Designing a minibinder against a PemK-like protein

How can a small helical protein grip a surface that mixes greasy side chains, charges and exposed backbone? This site on a PemK-like protein from Parabacteroides offers all three, and any polar group stripped of water needs a new partner.

Target sequence: MKVHQRDIIEVNYLFPDGTTKPHMAIVVSNDELQETEDFFYIAMISSKNYNPQYTYPLDNEMLTKPLSKKSYVICQLIGGYTERDVVKICSRIKSPAFQEVIEKIKQTIF

Starting binder, 78 residues: SREERRERLRESGRRAFEKRYGEDALPIFDRLWRLFERAEESGVKPGELFHAVRDIPDPKLRAFAHSALSNNALAALR

Backbone model:
């Protein structure tokens, strides 16, 4: 299943202990990367605000479809995934909020 | 240069791997690094590598390989 930038997905997330579980994430890479390299980057989404300094809170008004829980983009947890890892597409963040997510990621990692 | 930057990344990753998994695991890191280099040179798309690392039997090595691949791909895009 192809995904697009700003999609909020459920992905088979690979955790630091090597286990995989379905987990919410947001697609942050541009669509051309997926077309040319067959992978895309996500940032983890969690209902836990583990470290507020590095998170971006999601409000339902920012989304095309509401999430069931108050959720946060965990801006330091960026990783590469493929179409095979996608369980489903759940929602999409609207463009203005997405620009803020990208800025937060830049400030956190770069 | 690109080669100098890649060598710095390899050395840094190698030290981090040793610190986490011990000196006896270093041959595994060296094999993974060569695999990534060979794939890049032969034009194998990174998506194939992301898929393949999920089949690594050892869970700690699997997680390290995934992290290394994610970071290496970011560096290549600079």
């Amino acid at each position: 299943m192809k995904v697009h930038q700003r999609d909020i997905i459920e992905v088979n997330y690979l955790f630091p202990d090597g286990t995989t579980k379905p987990h919410m994430a947001i697609v942050v890479s541009n669509d051309e990367l997926q077309e040319t390299e067959d992978f895309f980057y996500i940032a983890m989404i969690s209902s836990k605000n583990y470290n507020p300094q590095y998170t971006y809170p999601l409000d339902n008004e920012m989304l095309t479809k509401p999430l069931s829980k108050k959720s946060y983009v965990i801006c330091q947890l960026i990783g590469g995934y493929t179409e095979r890892d996608v369980v489903k597409i759940c929602s999409r963040i609207k463009s203005p909020a997405f620009q803020e997510v990208i800025e937060k990621i830049k400030q956190t990692i770069f | 240069s690109r080669e100098e930057r890649r060598e710095r990344l390899r050395e840094s990753g190698r030290r981090a791997f040793e610190k986490r998994y011990g000196e006896d695991a270093l041959p595994i890191f060296d094999r993974l690094w060569r695999l990534f280099e060979r794939a890049e040179e032969s034009g194998v798309k990174p998506g194939e590598l992301f898929h393949a690392v999920r089949d690594i039997p050892d869970p700690k090595l699997r997680a390290f390989a995934h992290s290394a691949l994610s970071n290496n791909a970011l560096a290549a895009l600079r």

The structures and binding effects described here may be plausible, but all are computed, not measured. Each mutant alters the binder and is compared with the working design, the best so far.

1. What is the expected effect of Arg62Leu with Leu74Arg? In helix 4, Arg62 touches target Leu14 and hydrogen-bonds to the Gly18 backbone, while Leu74 meets target Tyr41 through packing and a backbone hydrogen bond. Prediction: Much weaker binding, with no reliable docking. Losing a hydrogen-bond donor or putting charge in a hydrophobic contact could each be responsible.

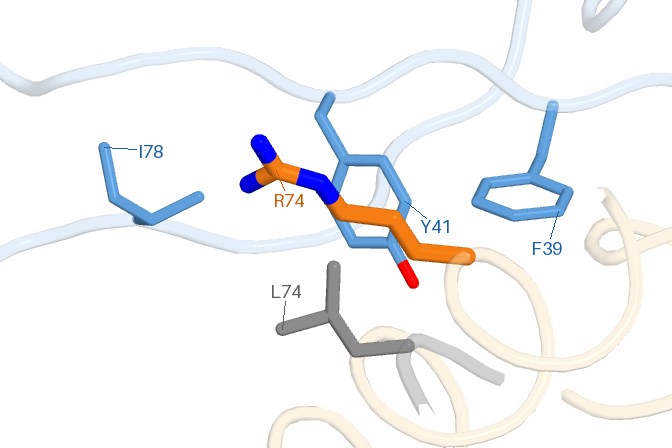
Leu74Arg overlaid on the earlier pose near target Phe39, Tyr41 and Ile78, with old side chain gray, new orange and target residues blue. These views use one predicted model apiece and draw its polar contacts as dashes; only those that persist from model to model count as bonds in the text.

2. Would Phe50Gln with Arg62Glu leave binding unaffected? Phe50, in helix 3, rests on target Phe39 and Gly80; Arg62 reaches target Leu14 and Gly18. Prediction: No, binding drops sharply and the placement becomes uncertain. Glutamine lacks the aromatic face, and glutamate cannot donate to a backbone carbonyl; either may matter.

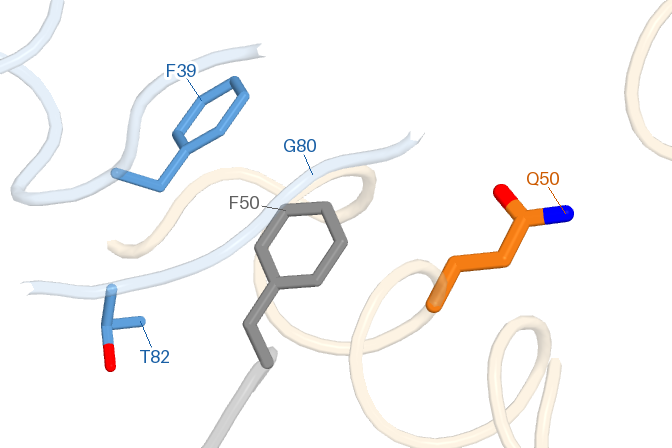
Phe50Gln on the earlier pose, near target Phe39, Gly80 and Thr82.

3. Is Ala63Lys with His66Tyr better, worse or a tie? In helix 4, Ala63 touches target Pro16, while His66 packs against target Leu14 and Tyr81 and hydrogen-bonds to the Gly80 backbone. Prediction: Far worse, without a trustworthy pose. Both replacements are larger, so crowding is possible.

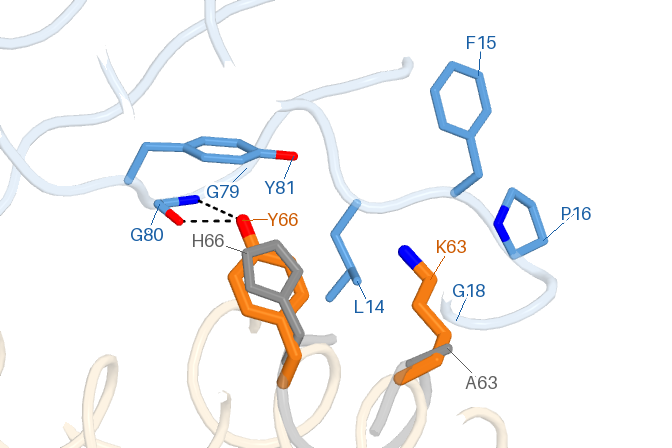
His66Tyr and Ala63Lys near target Leu14, Pro16, Gly80 and Tyr81.

4. Does Ser70Leu with Leu74Ala damage binding? Both original residues bond to target Tyr41 through their backbones. Leu74 also packs against it, while Ser70 touches target Gly79 and hydrogen-bonds to the Gly80 backbone. Prediction: It does, severely, leaving no dependable pose. The pair removes both a hydroxyl and hydrophobic bulk, and either loss could explain this.

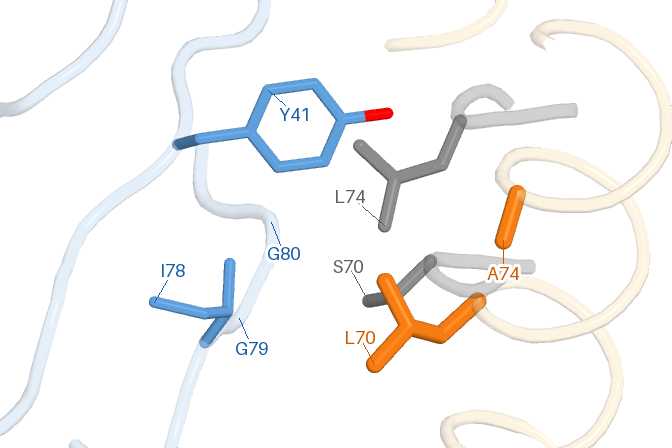
Ser70Leu and Leu74Ala near target Tyr41, Ile78, Gly79 and Gly80.

5. What should His51Phe with Ser70Glu do to binding? His51, in helix 3, packs against and hydrogen-bonds to target Arg84; Ser70 lies against target Gly79 and Gly80. Prediction: Binding diminishes, and docking is uncertain. Phenylalanine cannot replace histidine's hydrogen bond, and glutamate may fit poorly so close to the target backbone.

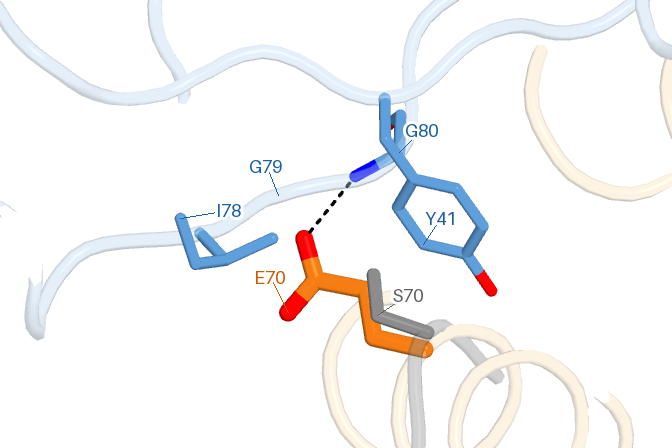
Ser70Glu near target Tyr41, Gly79 and Gly80.

6. Is binding indifferent to Ala63Met, where alanine touches target Pro16? Prediction: Yes, essentially. Methionine reaches target Leu14 as well as Pro16, and binder His51 picks up target Thr82, but binder Arg54 loses its Leu14 contact. The gains and losses may cancel, so the working design stays.

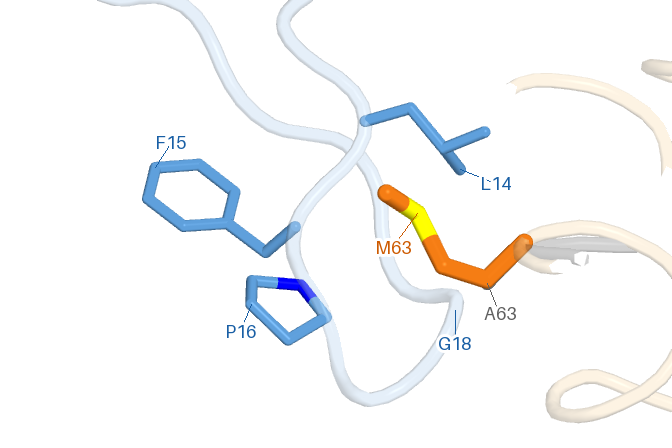
Ala63Met near target Leu14 and Pro16.

7. Better, worse or level: where does His66Ser fall? The histidine contacts target Leu14, Tyr81 and the Gly80 backbone. Prediction: Much worse, with no credible pose. This lone substitution suggests that the ring's combination of packing and hydrogen bonding matters, and that serine is too short to supply it.

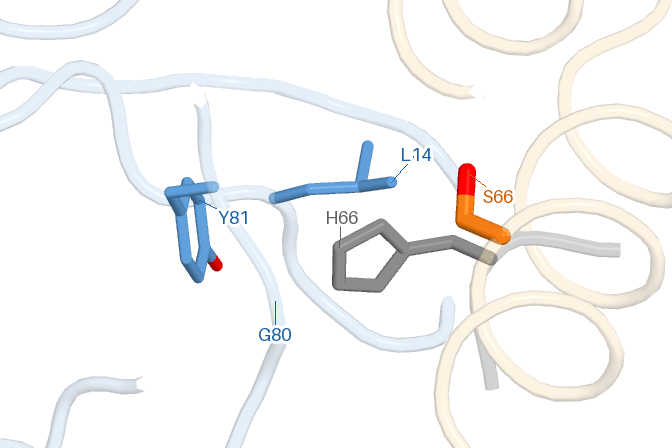
His66Ser near target Leu14, Gly80 and Tyr81.

8. Does Ala63Glu, replacing the methyl group beside target Pro16, harm binding? Prediction: It doesn't; binding holds steady. Glutamate still touches Pro16. Since methionine is also tolerated, longer side chains can probably escape toward solvent here. Alanine stays for now.

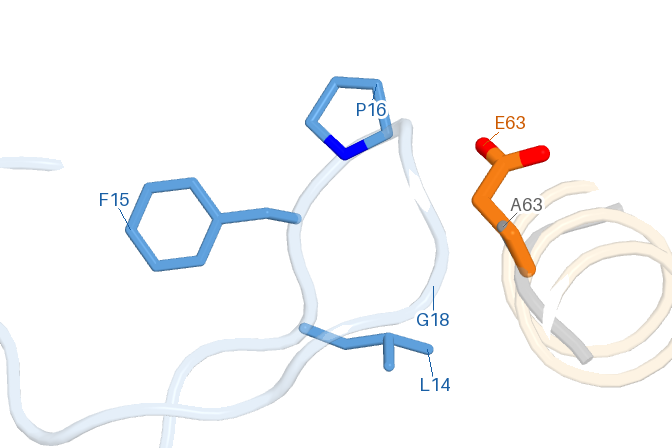
Ala63Glu near target Leu14 and Pro16.

9. What effect is expected from Lys45Glu? This loop lysine forms a salt bridge with target Asp38. Prediction: Binding falls steeply, and no convincing pose emerges. The reversed charge is probably repelled by target Glu37 and Asp38.

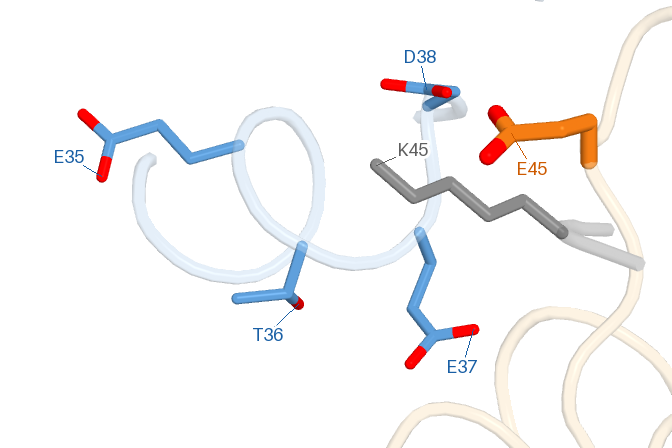
Lys45Glu on the earlier pose, near target Glu35, Thr36, Glu37 and Asp38.

10. Would binding be unchanged by Arg54Met with Arg62Phe? Arg54, in helix 3, forms a salt bridge with target Asp85 and bonds to the Asn12 backbone. Both arginines touch target Leu14, and Arg62 bonds to the Gly18 backbone. Prediction: No, it drops greatly, without reliable docking. Neither replacement can make arginine's polar contacts, but this mutant cannot show which loss counts.

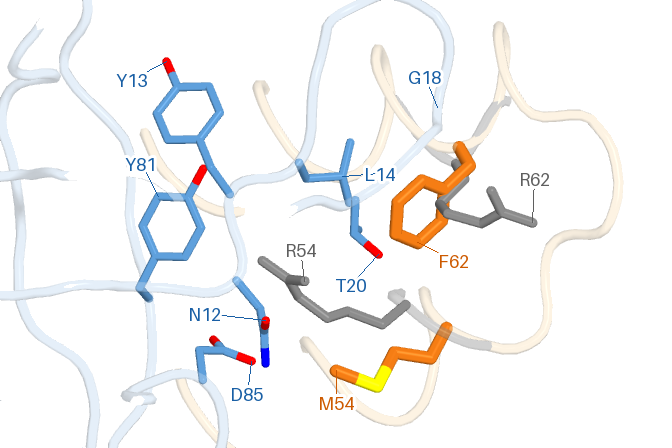
Arg54Met and Arg62Phe on the earlier pose, near target Asn12, Leu14, Gly18 and Asp85.

11. Is Arg54Met alone better, worse or a tie? The arginine contacts target Asn12, Leu14 and Asp85. Prediction: Better, and it enters the working design. Methionine keeps only Leu14. Binder His51 now packs against and bonds to target Thr82, and bonds to Arg84 through its own backbone instead of its side chain. Hydrophobic packing may be worth more here than a salt bridge that competes with water. The comparison also implicates Arg62Phe in the previous drop.

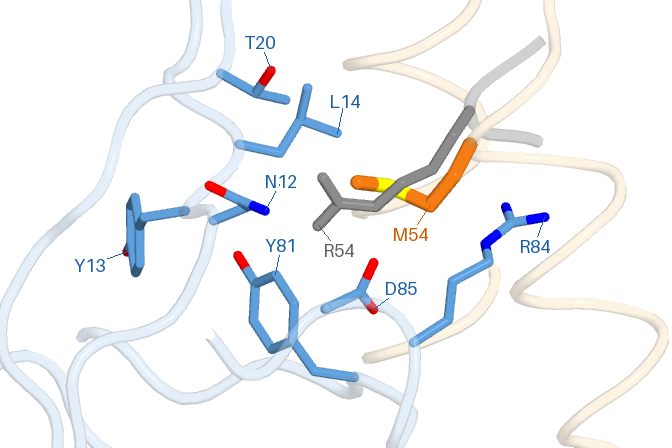
Arg54Met near target Asn12, Leu14, Arg84 and Asp85.

12. Do Gly13Ala, His51Arg and Ser70Thr together damage binding? Gly13, in helix 1, has no lasting target contact; His51 meets target Thr82 and Arg84; Ser70 meets target Tyr41, Gly79 and Gly80. Prediction: They don't; binding improves, and all are kept. Arg51 retains its packing and backbone bond but lacks the Thr82 hydrogen bond. Thr70 holds Gly79 and Gly80, though the Tyr41 bond is absent in this model. Ala13 stays off the target and might stabilize its helix. The contacts do not explain the gain.

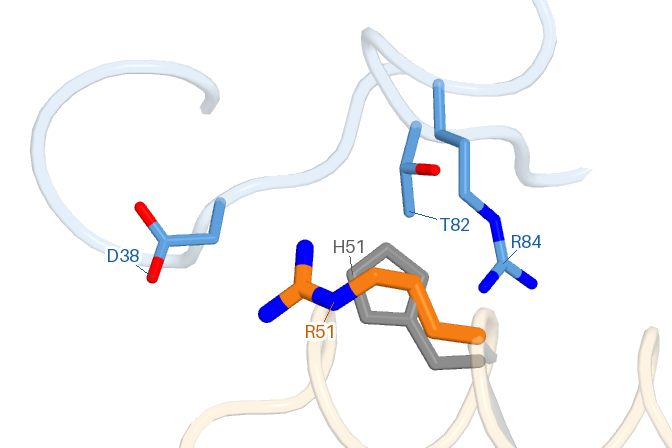
His51Arg near target Asp38, Thr82 and Arg84.

13. How are Arg20Leu and Ala63Gly expected to affect binding? Arg20, in helix 1, has no steady target contact, and Ala63 now only grazes the target around Leu14 and Pro16. Prediction: Binding is greatly enhanced, and both are carried forward. Leu20 and binder Tyr21 pack against target Pro16, Tyr21 bonds to its backbone, and binder Lys45 bonds to the target Thr36 backbone. Gly63 makes only glancing contact. Leucine may supply a hydrophobic partner while glycine makes room, but neither is tested alone.

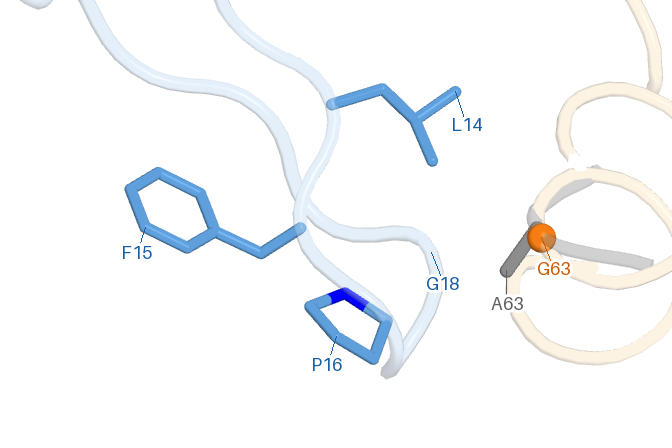
Ala63Gly near target Leu14, Phe15, Pro16 and Gly18.

14. Would Ser12Arg, at a helix 1 position with no steady target contact, leave binding unaffected? Prediction: No, binding drops sharply. Arg12 finds no lasting partner. Binder Leu74 and Arg78 gain target Ile78 and Phe110 respectively, but binder Leu20 and Tyr21 lose target Pro16, which probably costs more.

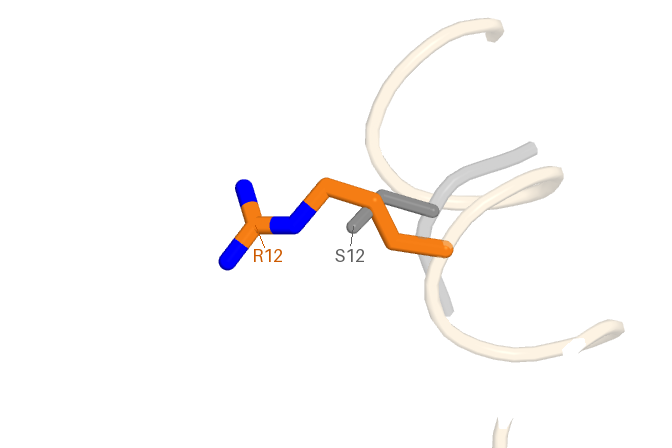
Ser12Arg, with the old binder laid onto the new pose and no target residue close enough to draw.

15. Is the combination of Glu11Ala, Ser12Arg and Ser42Arg better, worse or level? None of the original residues, in helices 1 and 2, holds the target. Prediction: Level, so none is kept. Arg12 now bonds to the target Ile109 backbone, binder Lys45 touches target Glu37, and the Pro16 contacts survive. The effect of Arg12 apparently depends on the accompanying substitutions.

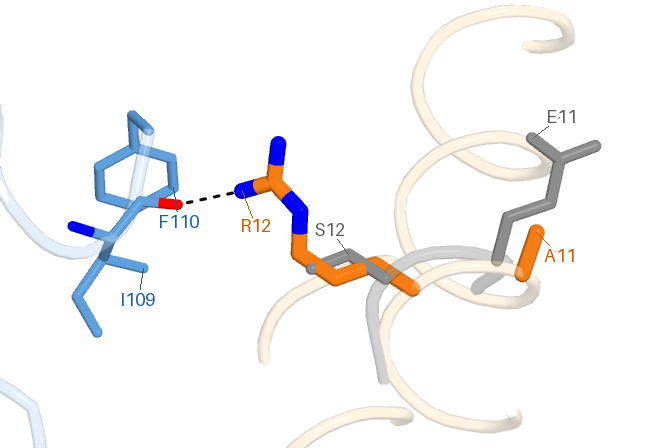
Ser12Arg and Glu11Ala near target Ile109 and Phe110.

16. Does Ala25Arg, in helix 2 and clear of the target, hurt binding? Prediction: It doesn't; binding is stable. Arginine also makes no steady contact and presumably faces solvent. The working design is unchanged.

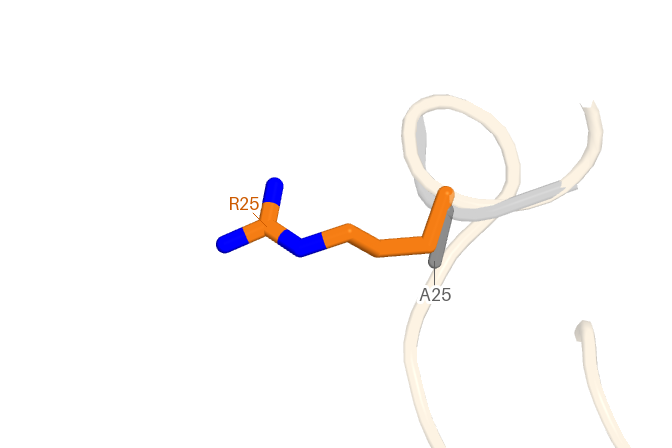
Ala25Arg, with no target residue near enough to show.

17. What is expected of Glu11Ala, Asp24Glu and Glu37Asp? These binder positions in helices 1 and 2 have no steady target contacts. Prediction: Much weaker binding. The new residues stay off the target, yet binder Leu20 and Tyr21 lose target Pro16. Altered helix packing is a possible cause, though no single substitution can be blamed.

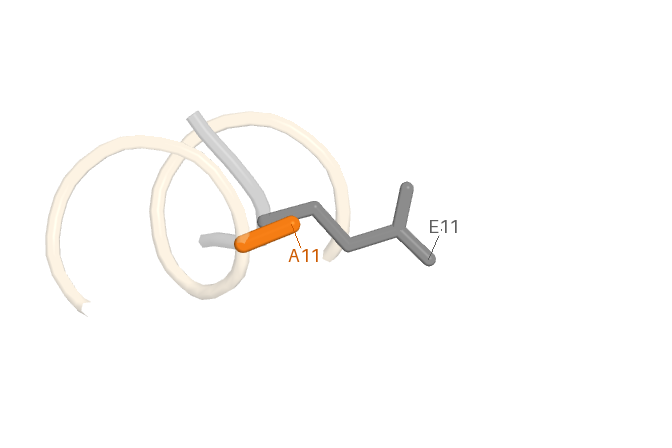
Glu11Ala, with the old binder on the new pose and no target residue in drawing range.

18. Is binding unaffected by Ile28Arg, at a helix 2 position that does not hold the target? Prediction: No, it drops. Arg28 makes no steady contact. Binder Ala73 and Leu77 gain contacts with target Tyr41, but Leu20 and Tyr21 again lose target Pro16. Isoleucine may help hold helix 1 in place.

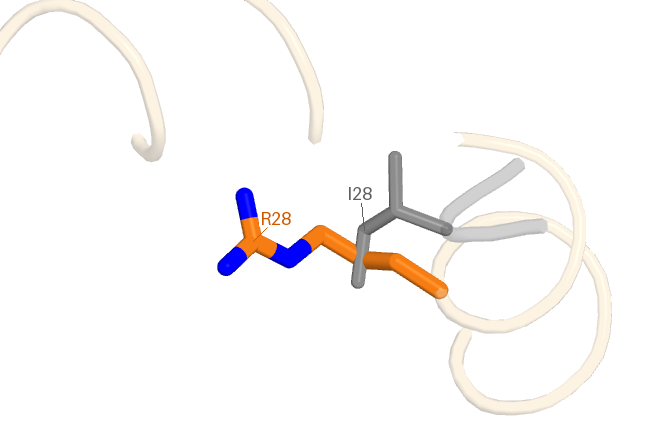
Ile28Arg, with no target residue close enough to show.

The best design is mutant 13, carrying Gly13Ala, Arg20Leu, His51Arg, Arg54Met, Ala63Gly and Ser70Thr. It is predicted to bind far better than the start, with a confidently modelled interface.

Final sequence: SREERRERLRESARRAFEKLYGEDALPIFDRLWRLFERAEESGVKPGELFRAVMDIPDPKLRGFAHSALTNNALAALR

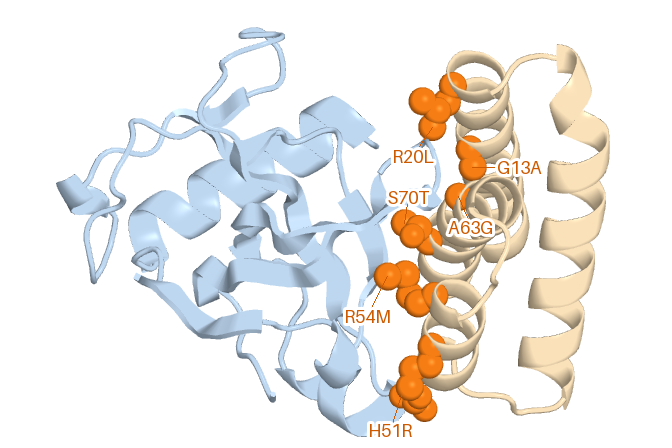
The final complex, with target pale blue, binder pale orange and side chains that differ from the start as orange spheres.

What does this target want from a binder? The predictions favor hydrophobic cover for its exposed nonpolar residues: binder Leu20 and Tyr21 on target Pro16, Met54 on target Leu14, Phe50 on target Phe39, and Leu74 on target Tyr41 and Phe110. They also favor hydrogen bonds to the target backbone, from binder Lys45 to Thr36, Gly47 to Glu37, Arg62 to Gly18, and His66 and the compact Thr70 to Gly80. Binder Arg51 and Asp55 engage target Arg84, while position 63 is permissive, with glycine in the best design.

The predictions argue against negative charge at binder position 45 and against shrinking His66. Replacing Arg62 or putting a large residue at 70 also fares poorly, though only paired substitutions test these. Even away from the interface, avoid changes that pull helix 1 off target Pro16.